# Tuning a nanobody against a chemotaxis histidine kinase

The surface this nanobody covers is almost entirely helical, with leucine, valine and phenylalanine side chains set among charged ones, most of them acidic. It belongs to a chemotaxis protein histidine kinase from Paracoccaceae, and the sequence here may be just one domain of it.

Target: MMDWDRIEELRSEVGQEDFLEVVELFLAEVDEVVERLTANANPENYEAEFHFLKGSALNLGLAEFARACSEAEKLAASGKAETICVADPILIYADSKSALLGFLETGAAA

Starting nanobody: QVQLVESGGGLVQAGGSLRLSCAASERIPDTYPMGWFRQAPGKEREFVAAISLFGRRTDYADSVKGRFTISRDNNKNTISLQMNSLKPEDTAVYYCAASRRVFYGIRPEDYDHWGQGTQVTVSS

Structure prediction before any mutation:
């Protein structure tokens, strides 16, 4: 689920000319972490990684992804990192990224 | 390798003003957050203000909102914190911080680079 009001707020904050660049920078940073989780997951890093992913997701309006990352961060912080199934947030991210990119193609002038 | 250097601290009477500056040793792109934290003796470092996203986004702690203003200069190597209507509760060491990611937060662990700090003392 997407927070479309947040995406429009981000557009207003940065201005139309910079909006796509900012979105692309956020996505590149999230992609790097998601690729690392996919290829070389290390539960010792989960609290920090899911904290970062949660914050980036909130900035991009990726509400469902942010919720999944928040749940993972909490589990890692409570010493339960080995119980986290990283495939779930990774799948949610893929769907959220596709929705965001589709929105940008149809609705954004910048 | 980025070094941050704060200046402008000092002693001021309650109700007064100070302007802090932070110079970075190399250019940090405008998209990445820079900000201010502060730490009173015996307390944890707490968020004060940040500026990010080409200078278009500013964030303030509730305790300073309306009194403090963060800004970034034209060459983007320096940020400033204008502190007005100072209170004794604002007494602390103020630290400049910077991140290497567009992601920002209000926790110290969200920032990668830190200055040495500058003392601000507000007398009643």
């Amino acid at each position: 689920m997407m927070d479309w009001d947040r995406i429009e707020e981000l557009r207003s904050e940065v201005g139309q000319e910079d909006f796509l660049e900012v979105v692309e920078l956020f996505l590149a940073e999230v992609d790097e972490v998601v690729e690392r989780l996919t290829a070389n997951a290390n539960p010792e890093n989960y609290e920090a990684e899911f904290h970062f992913l949660k914050g980036s997701a909130l900035n991009l309006g990726l509400a469902e992804f942010a919720r999944a990352c928040s749940e993972a961060e909490k589990l890692a912080a409570s010493g339960k990192a080995e119980t986290i199934c990283v495939a779930d947030p990774i799948l949610i991210y893929a769907d959220s990224k596709s929705a965001l990119l589709g929105f940008l193609e149809t609705g954004a002038a910048a | 390798q980025v070094q941050l250097v704060e200046s402008g601290g000092g002693l001021v009477q309650a109700g007064g003003s100070l302007r802090l500056s932070c110079a970075a040793s190399e250019r940090i792109p405008d998209t990445y957050p820079m900000g201010w934290f502060r730490q009173a003796p015996g307390k944890e470092r707490e968020f004060v203000a940040a500026i990010s996203l080409f200078g278009r986004r500013t964030d303030y702690a509730d305790s300073v909102k309306g009194r403090f203003t963060i800004s970034r200069d034209n060459n983007k190597n320096t940020i400033s914190l204008q502190m007005n209507s100072l209170k004794p509760e604002d007494t602390a060491v103020y630290y400049c911080a910077a991140s290497r990611r567009v992601f920002y937060g209000i926790r110290p662990e969200d920032y990668d680079h830190w200055g040495q700090g500058t003392q601000v003392t507000v007398s009643s």

Every structure and every effect on binding here is computed, not measured. Each variant mutates the reference, meaning the best design so far, and is compared with it. Numbering runs sequentially along each chain, without an antibody scheme, and CDR1 to CDR3 are the nanobody's binding loops.

## 1. F54Y

The binder's F54, in CDR2, rests against target D18 and V22, and tyrosine adds a hydroxyl to its ring. Predicted binding strength seems level with the reference, so the starting design stays. Y54 still touches D18 and trades V22 for a hydrogen bond to target E21, perhaps an even exchange.

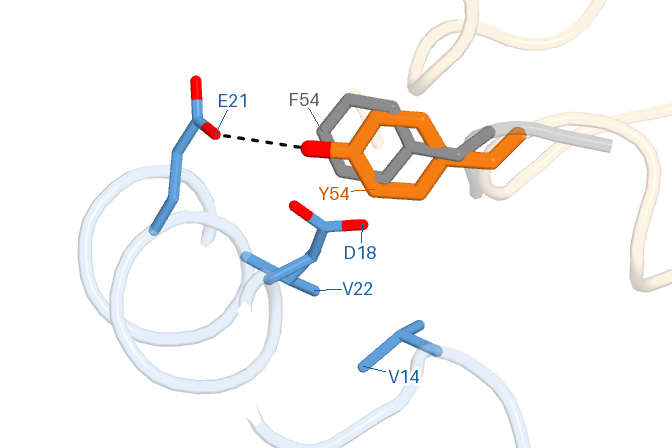
F54Y beside target D18, E21 and V22, with the old side chain gray, the new one orange and target residues blue. Each close-up shows one of several predicted models, with close polar atoms joined by dashes; some don't hold up in repeat predictions, and the text doesn't count them.

## 2. L53V

Next door, the binder's L53 sits against target V14 and V22. The L53V variant is one to drop, as it is predicted to bind worse. It has no reliable pose to inspect, but valine may be too short to reach this hydrophobic pair.

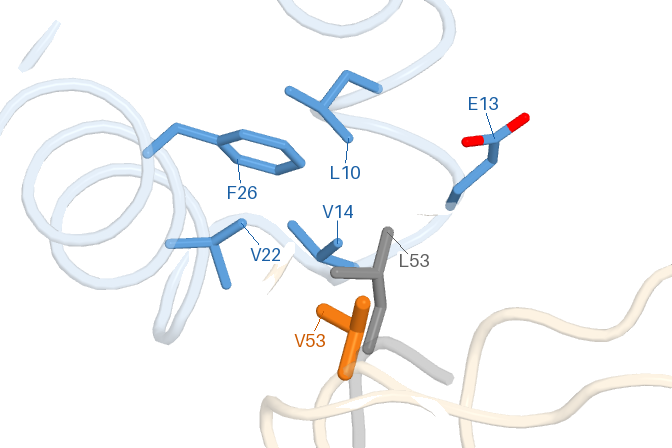
L53V with target V14, V22 and F26.

## 3. L53H

This mutation offers the same two target valines a polar ring in place of leucine. Introducing L53H lowers predicted affinity, and leucine stays. The binding pose is again uncertain. Together, the two substitutions suggest that the site prefers both leucine's reach and its nonpolar character.

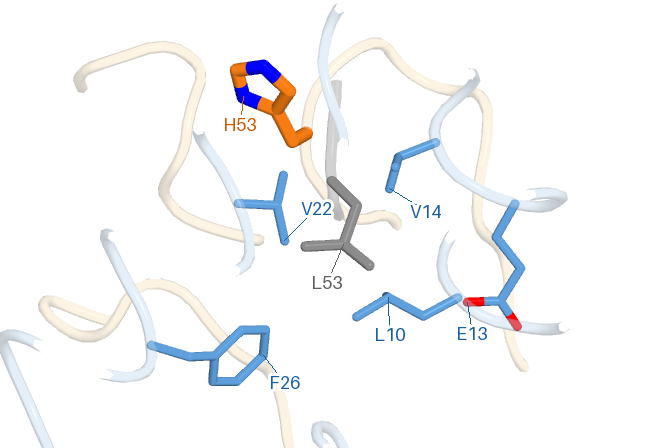
L53H laid onto the reference pose, near target V14, V22 and F26.

## 4. R57N

The binder's R57, in CDR2, forms a salt bridge with target E13 while lying near the positive target R6. Modelled binding for R57N is weaker than for the reference. No dependable pose emerges, though a short, neutral asparagine cannot keep the salt bridge, which probably outweighs any relief from repulsion.

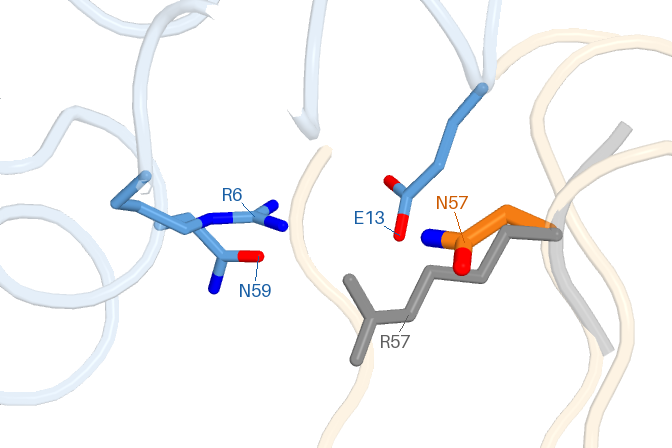
R57N overlaid on the reference pose, with target R6, E13 and N59.

## 5. F54H

Histidine puts a smaller, more polar ring where the binder's F54 meets target D18 and V22. The prediction is no real gain or loss, and the reference stands. H54 keeps only the D18 contact, and binder R57 loses its salt bridge to target E13. These losses don't explain the level result, and they caution against treating that bridge as essential.

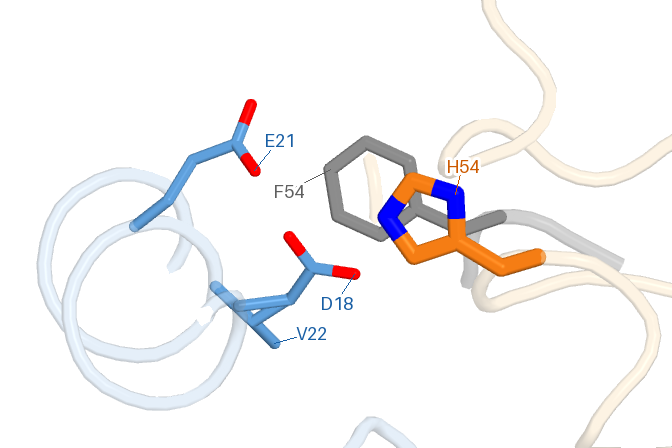
F54H beside target D18, E21 and V22.

## 6. R101N

In CDR3, the binder's R101 lies against target E29 and F52, near the like charge of target R36. Introducing R101N decreases computed affinity, so arginine stays. The variant cannot be placed with confidence, but asparagine plausibly lacks the length to cover the same surface.

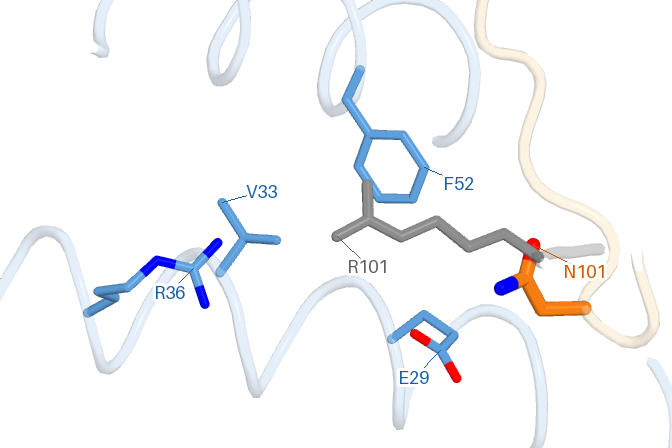
R101N with target E29, R36 and F52.

## 7. F54H, V102I and Y104Q

F54H returns, facing target D18 and V22, along with two CDR3 mutations. The binder's V102 nestles against target L25, F26 and E29, with a hydrogen bond from its backbone to E29, while its Y104 leans on target N59. Predicted binding is far stronger, and this variant becomes the reference.

I102 keeps all of valine's contacts, and Q104 has no steady partner. H54 touches D18 and hydrogen bonds to target E21, and binder R56 gains a hydrogen bond to the backbone of target E13. The larger isoleucine may fill the hydrophobic patch better. F54H alone was neutral, however, and neither CDR3 mutation is tested singly, so the credit belongs to the combination.

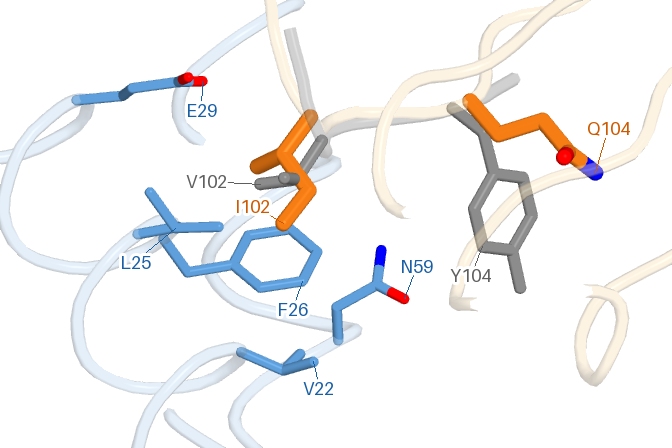
V102I and Y104Q with target L25, F26, E29 and N59.

## 8. F103G

The binder's F103, in CDR3, lays its ring against target F52 and G55, and glycine removes that side chain. This variant is dropped, with weaker binding expected.

G103 makes a backbone hydrogen bond to target E29, and other contacts shift. Binder H54 moves from target D18 to V14, binder I102 gains target V22 as binder L53 loses it, and binder T31 leaves target L25. The ring seems to help seat the whole nanobody.

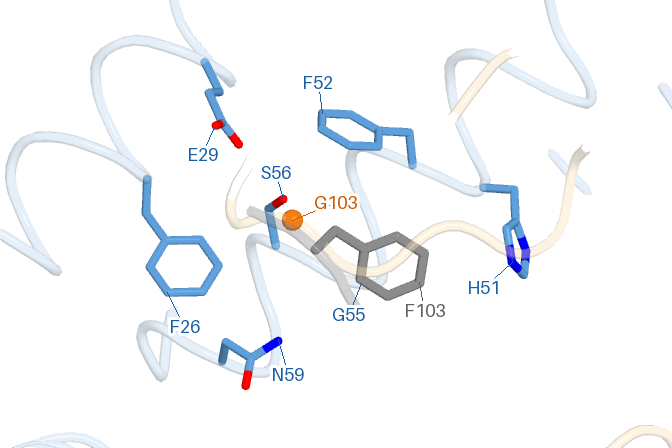
F103G with target E29, F52 and G55.

## 9. Y32L, R56Q and R107M

The binder's Y32, in CDR1, only grazes target L25 and E29. Its R56, in CDR2, lies along target E13 and V14 and hydrogen bonds to the E13 backbone, while its R107, in CDR3, touches target H51. Introducing the three mutations sharply reduces predicted affinity, and none is kept.

There is no trustworthy pose. Removing two positive charges opposite a largely acidic surface could be costly, but the effects cannot be separated.

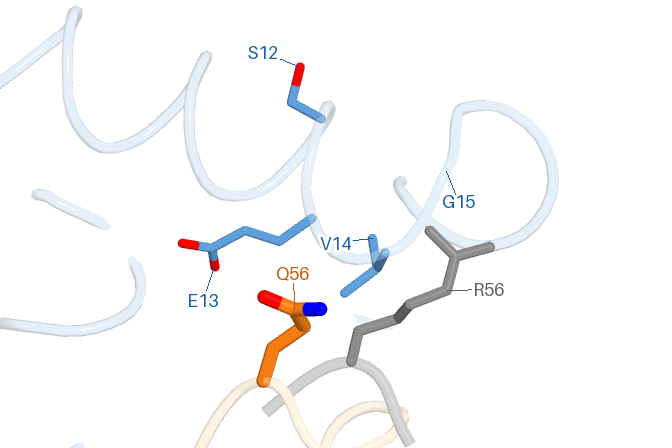
R56Q beside target E13, V14 and G15.

## 10. D110Y

The binder's D110, in CDR3, makes only glancing contact with target H51 in the current reference. Computed binding for D110Y is far weaker, so aspartate stays. The pose is unresolved, and so light a contact hardly explains the loss. The ring may be too bulky, or aspartate may help shape the loop.

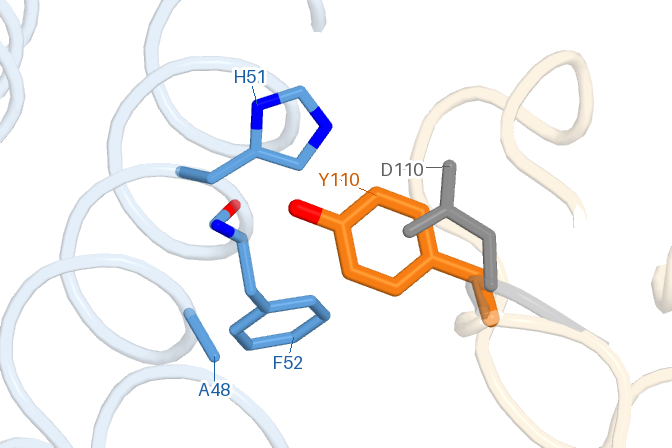
D110Y laid onto the reference pose, near target A48, H51 and F52.

## 11. T31L, R56F and F103Y

The binder's T31, in CDR1, touches target L25. Its R56 holds target E13 and V14, and its F103 meets target F52 and G55. This variant is discarded, as it is predicted to bind far worse.

L31 touches target V22 instead, F56 rests on E13 without the backbone hydrogen bond, and Y103 keeps the old ring's partners. Binder H54 switches its hydrogen bond from target E21 to D18, and binder I102 picks up V22. Replacing R56 is a suspect shared with variant 9, but it is never tested alone.

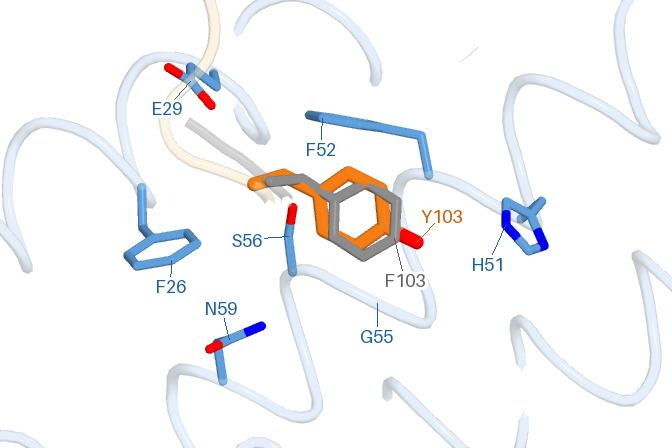
F103Y with target F52, G55 and their neighbors.

## 12. R107K

The binder's R107 rests on target H51, and lysine retains its charge on a shorter side chain. Introducing R107K leaves predicted affinity about the same, so the reference keeps arginine. K107 also touches H51, which may be all this pose asks of it.

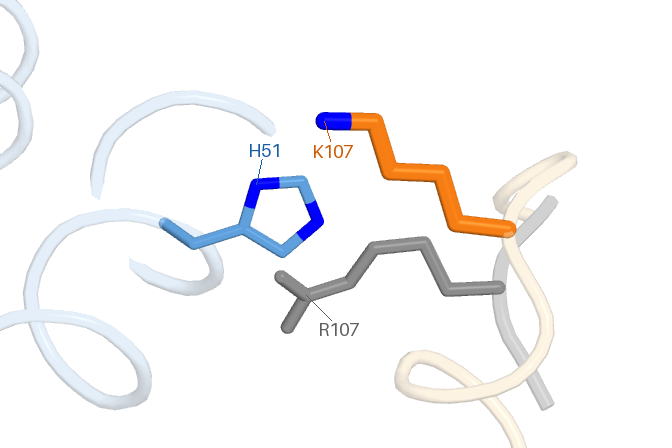
R107K beside target H51.

## 13. I106T

The binder's I106, in CDR3, has no lasting contact with the target, and threonine is smaller and more polar. Modelled binding strength seems higher, making I106T the new reference.

T106 has no steady partner either. Binder R107 now lies near the positive target K54, which would not be expected to help. The contacts don't explain the gain, though an effect on loop shape is possible.

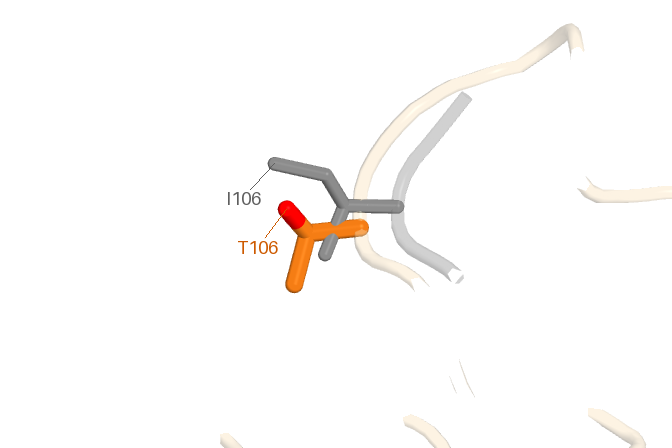
I106T, with no target residue close enough to draw.

## 14. R107K with T106 in place

In this reference, the binder's R107 touches and hydrogen bonds to target H51, forms a salt bridge with target E73 and sits near target K54. R107K is one to drop here, with weaker predicted binding.

K107 keeps the H51 packing and the salt bridge but lacks the hydrogen bond. That bond was not there to lose in variant 12, which may be why the same mutation fares differently.

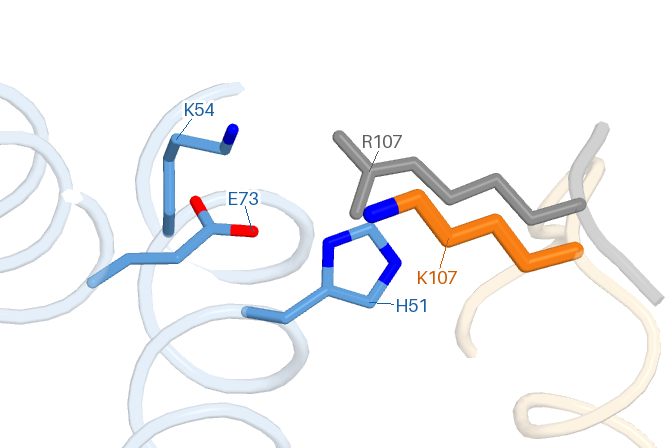
R107K with target H51, K54 and E73.

## 15. Y32H

The binder's Y32 now hydrogen bonds to target E29, and histidine offers a smaller polar ring. Introducing Y32H increases predicted affinity, and the variant becomes the reference.

H32 keeps the bond to E29, while binder R107 is no longer close to target K54. A neater fit or reduced repulsion could account for the gain.

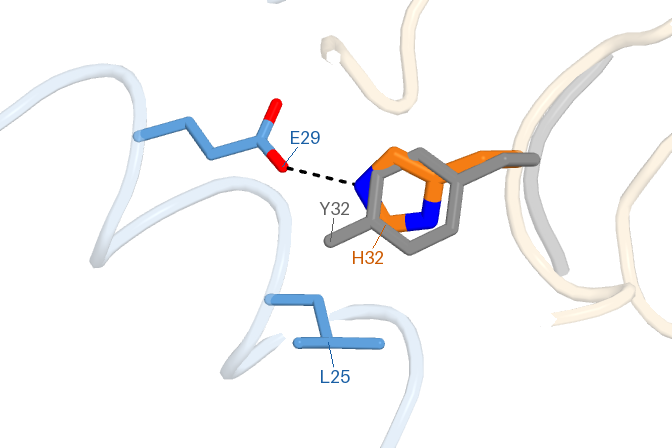
Y32H beside target L25 and E29.

## 16. D110I

Here the binder's D110 hydrogen bonds to target H51, and isoleucine swaps its carboxylate for a branched hydrocarbon. Predicted binding falls far below the reference, so the mutation is rejected.

No convincing pose is found. Since tyrosine fares badly too, this position probably needs something small and acidic, whether for H51 or for the loop itself.

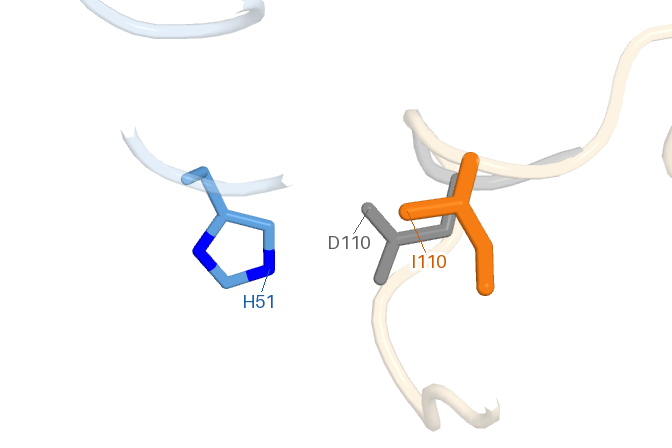
D110I overlaid on the reference pose, beside target H51.

## The final design

The best design overall is variant 15, which carries Y32H, F54H, V102I, Y104Q and I106T. It is predicted to bind far better than the starting nanobody, and its interface is modelled with confidence.

Final nanobody: QVQLVESGGGLVQAGGSLRLSCAASERIPDTHPMGWFRQAPGKEREFVAAISLHGRRTDYADSVKGRFTISRDNNKNTISLQMNSLKPEDTAVYYCAASRRIFQGTRPEDYDHWGQGTQVTVSS

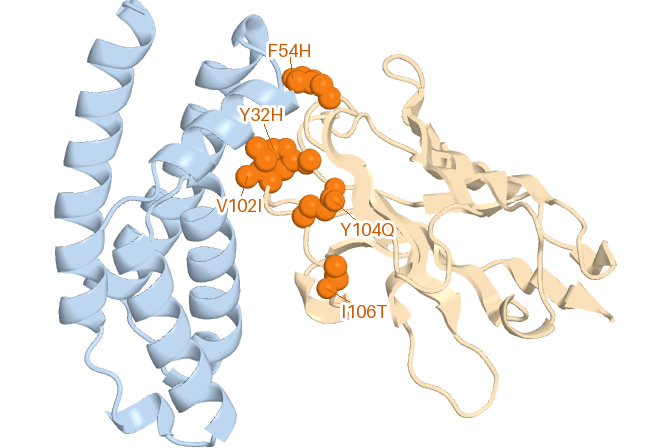
The whole final complex, with the target pale blue, the binder pale orange and the mutated side chains as orange spheres.

## What this target wants

The predictions favor well-sized hydrophobic side chains on the target's nonpolar patches: binder L53 on target V14 and V22, binder I102 on target L25 and F26, and binder F103 on target F52 and G55. The support for I102 comes only in combination with H54 and Q104.

Around these, they favor long, positive side chains. Binder R57, R101 and R107 end up paired with target E13, E49 and E73 respectively, and binder R56 hydrogen bonds to the target backbone. Compact polar residues complete the interface, with binder H32 facing target E29, binder D110 facing target H51, and binder H54, at a position that tolerates several rings, facing target E21. Threonine is preferred to isoleucine at binder position 106, even without a steady contact.

On the binder, the predictions argue against shortening L53 or making it polar, removing the F103 ring, and trading interface arginines for neutral residues, and even lysine at 107 can carry a cost. Among single mutations, the clearest thing to avoid is a bulkier, uncharged replacement for D110.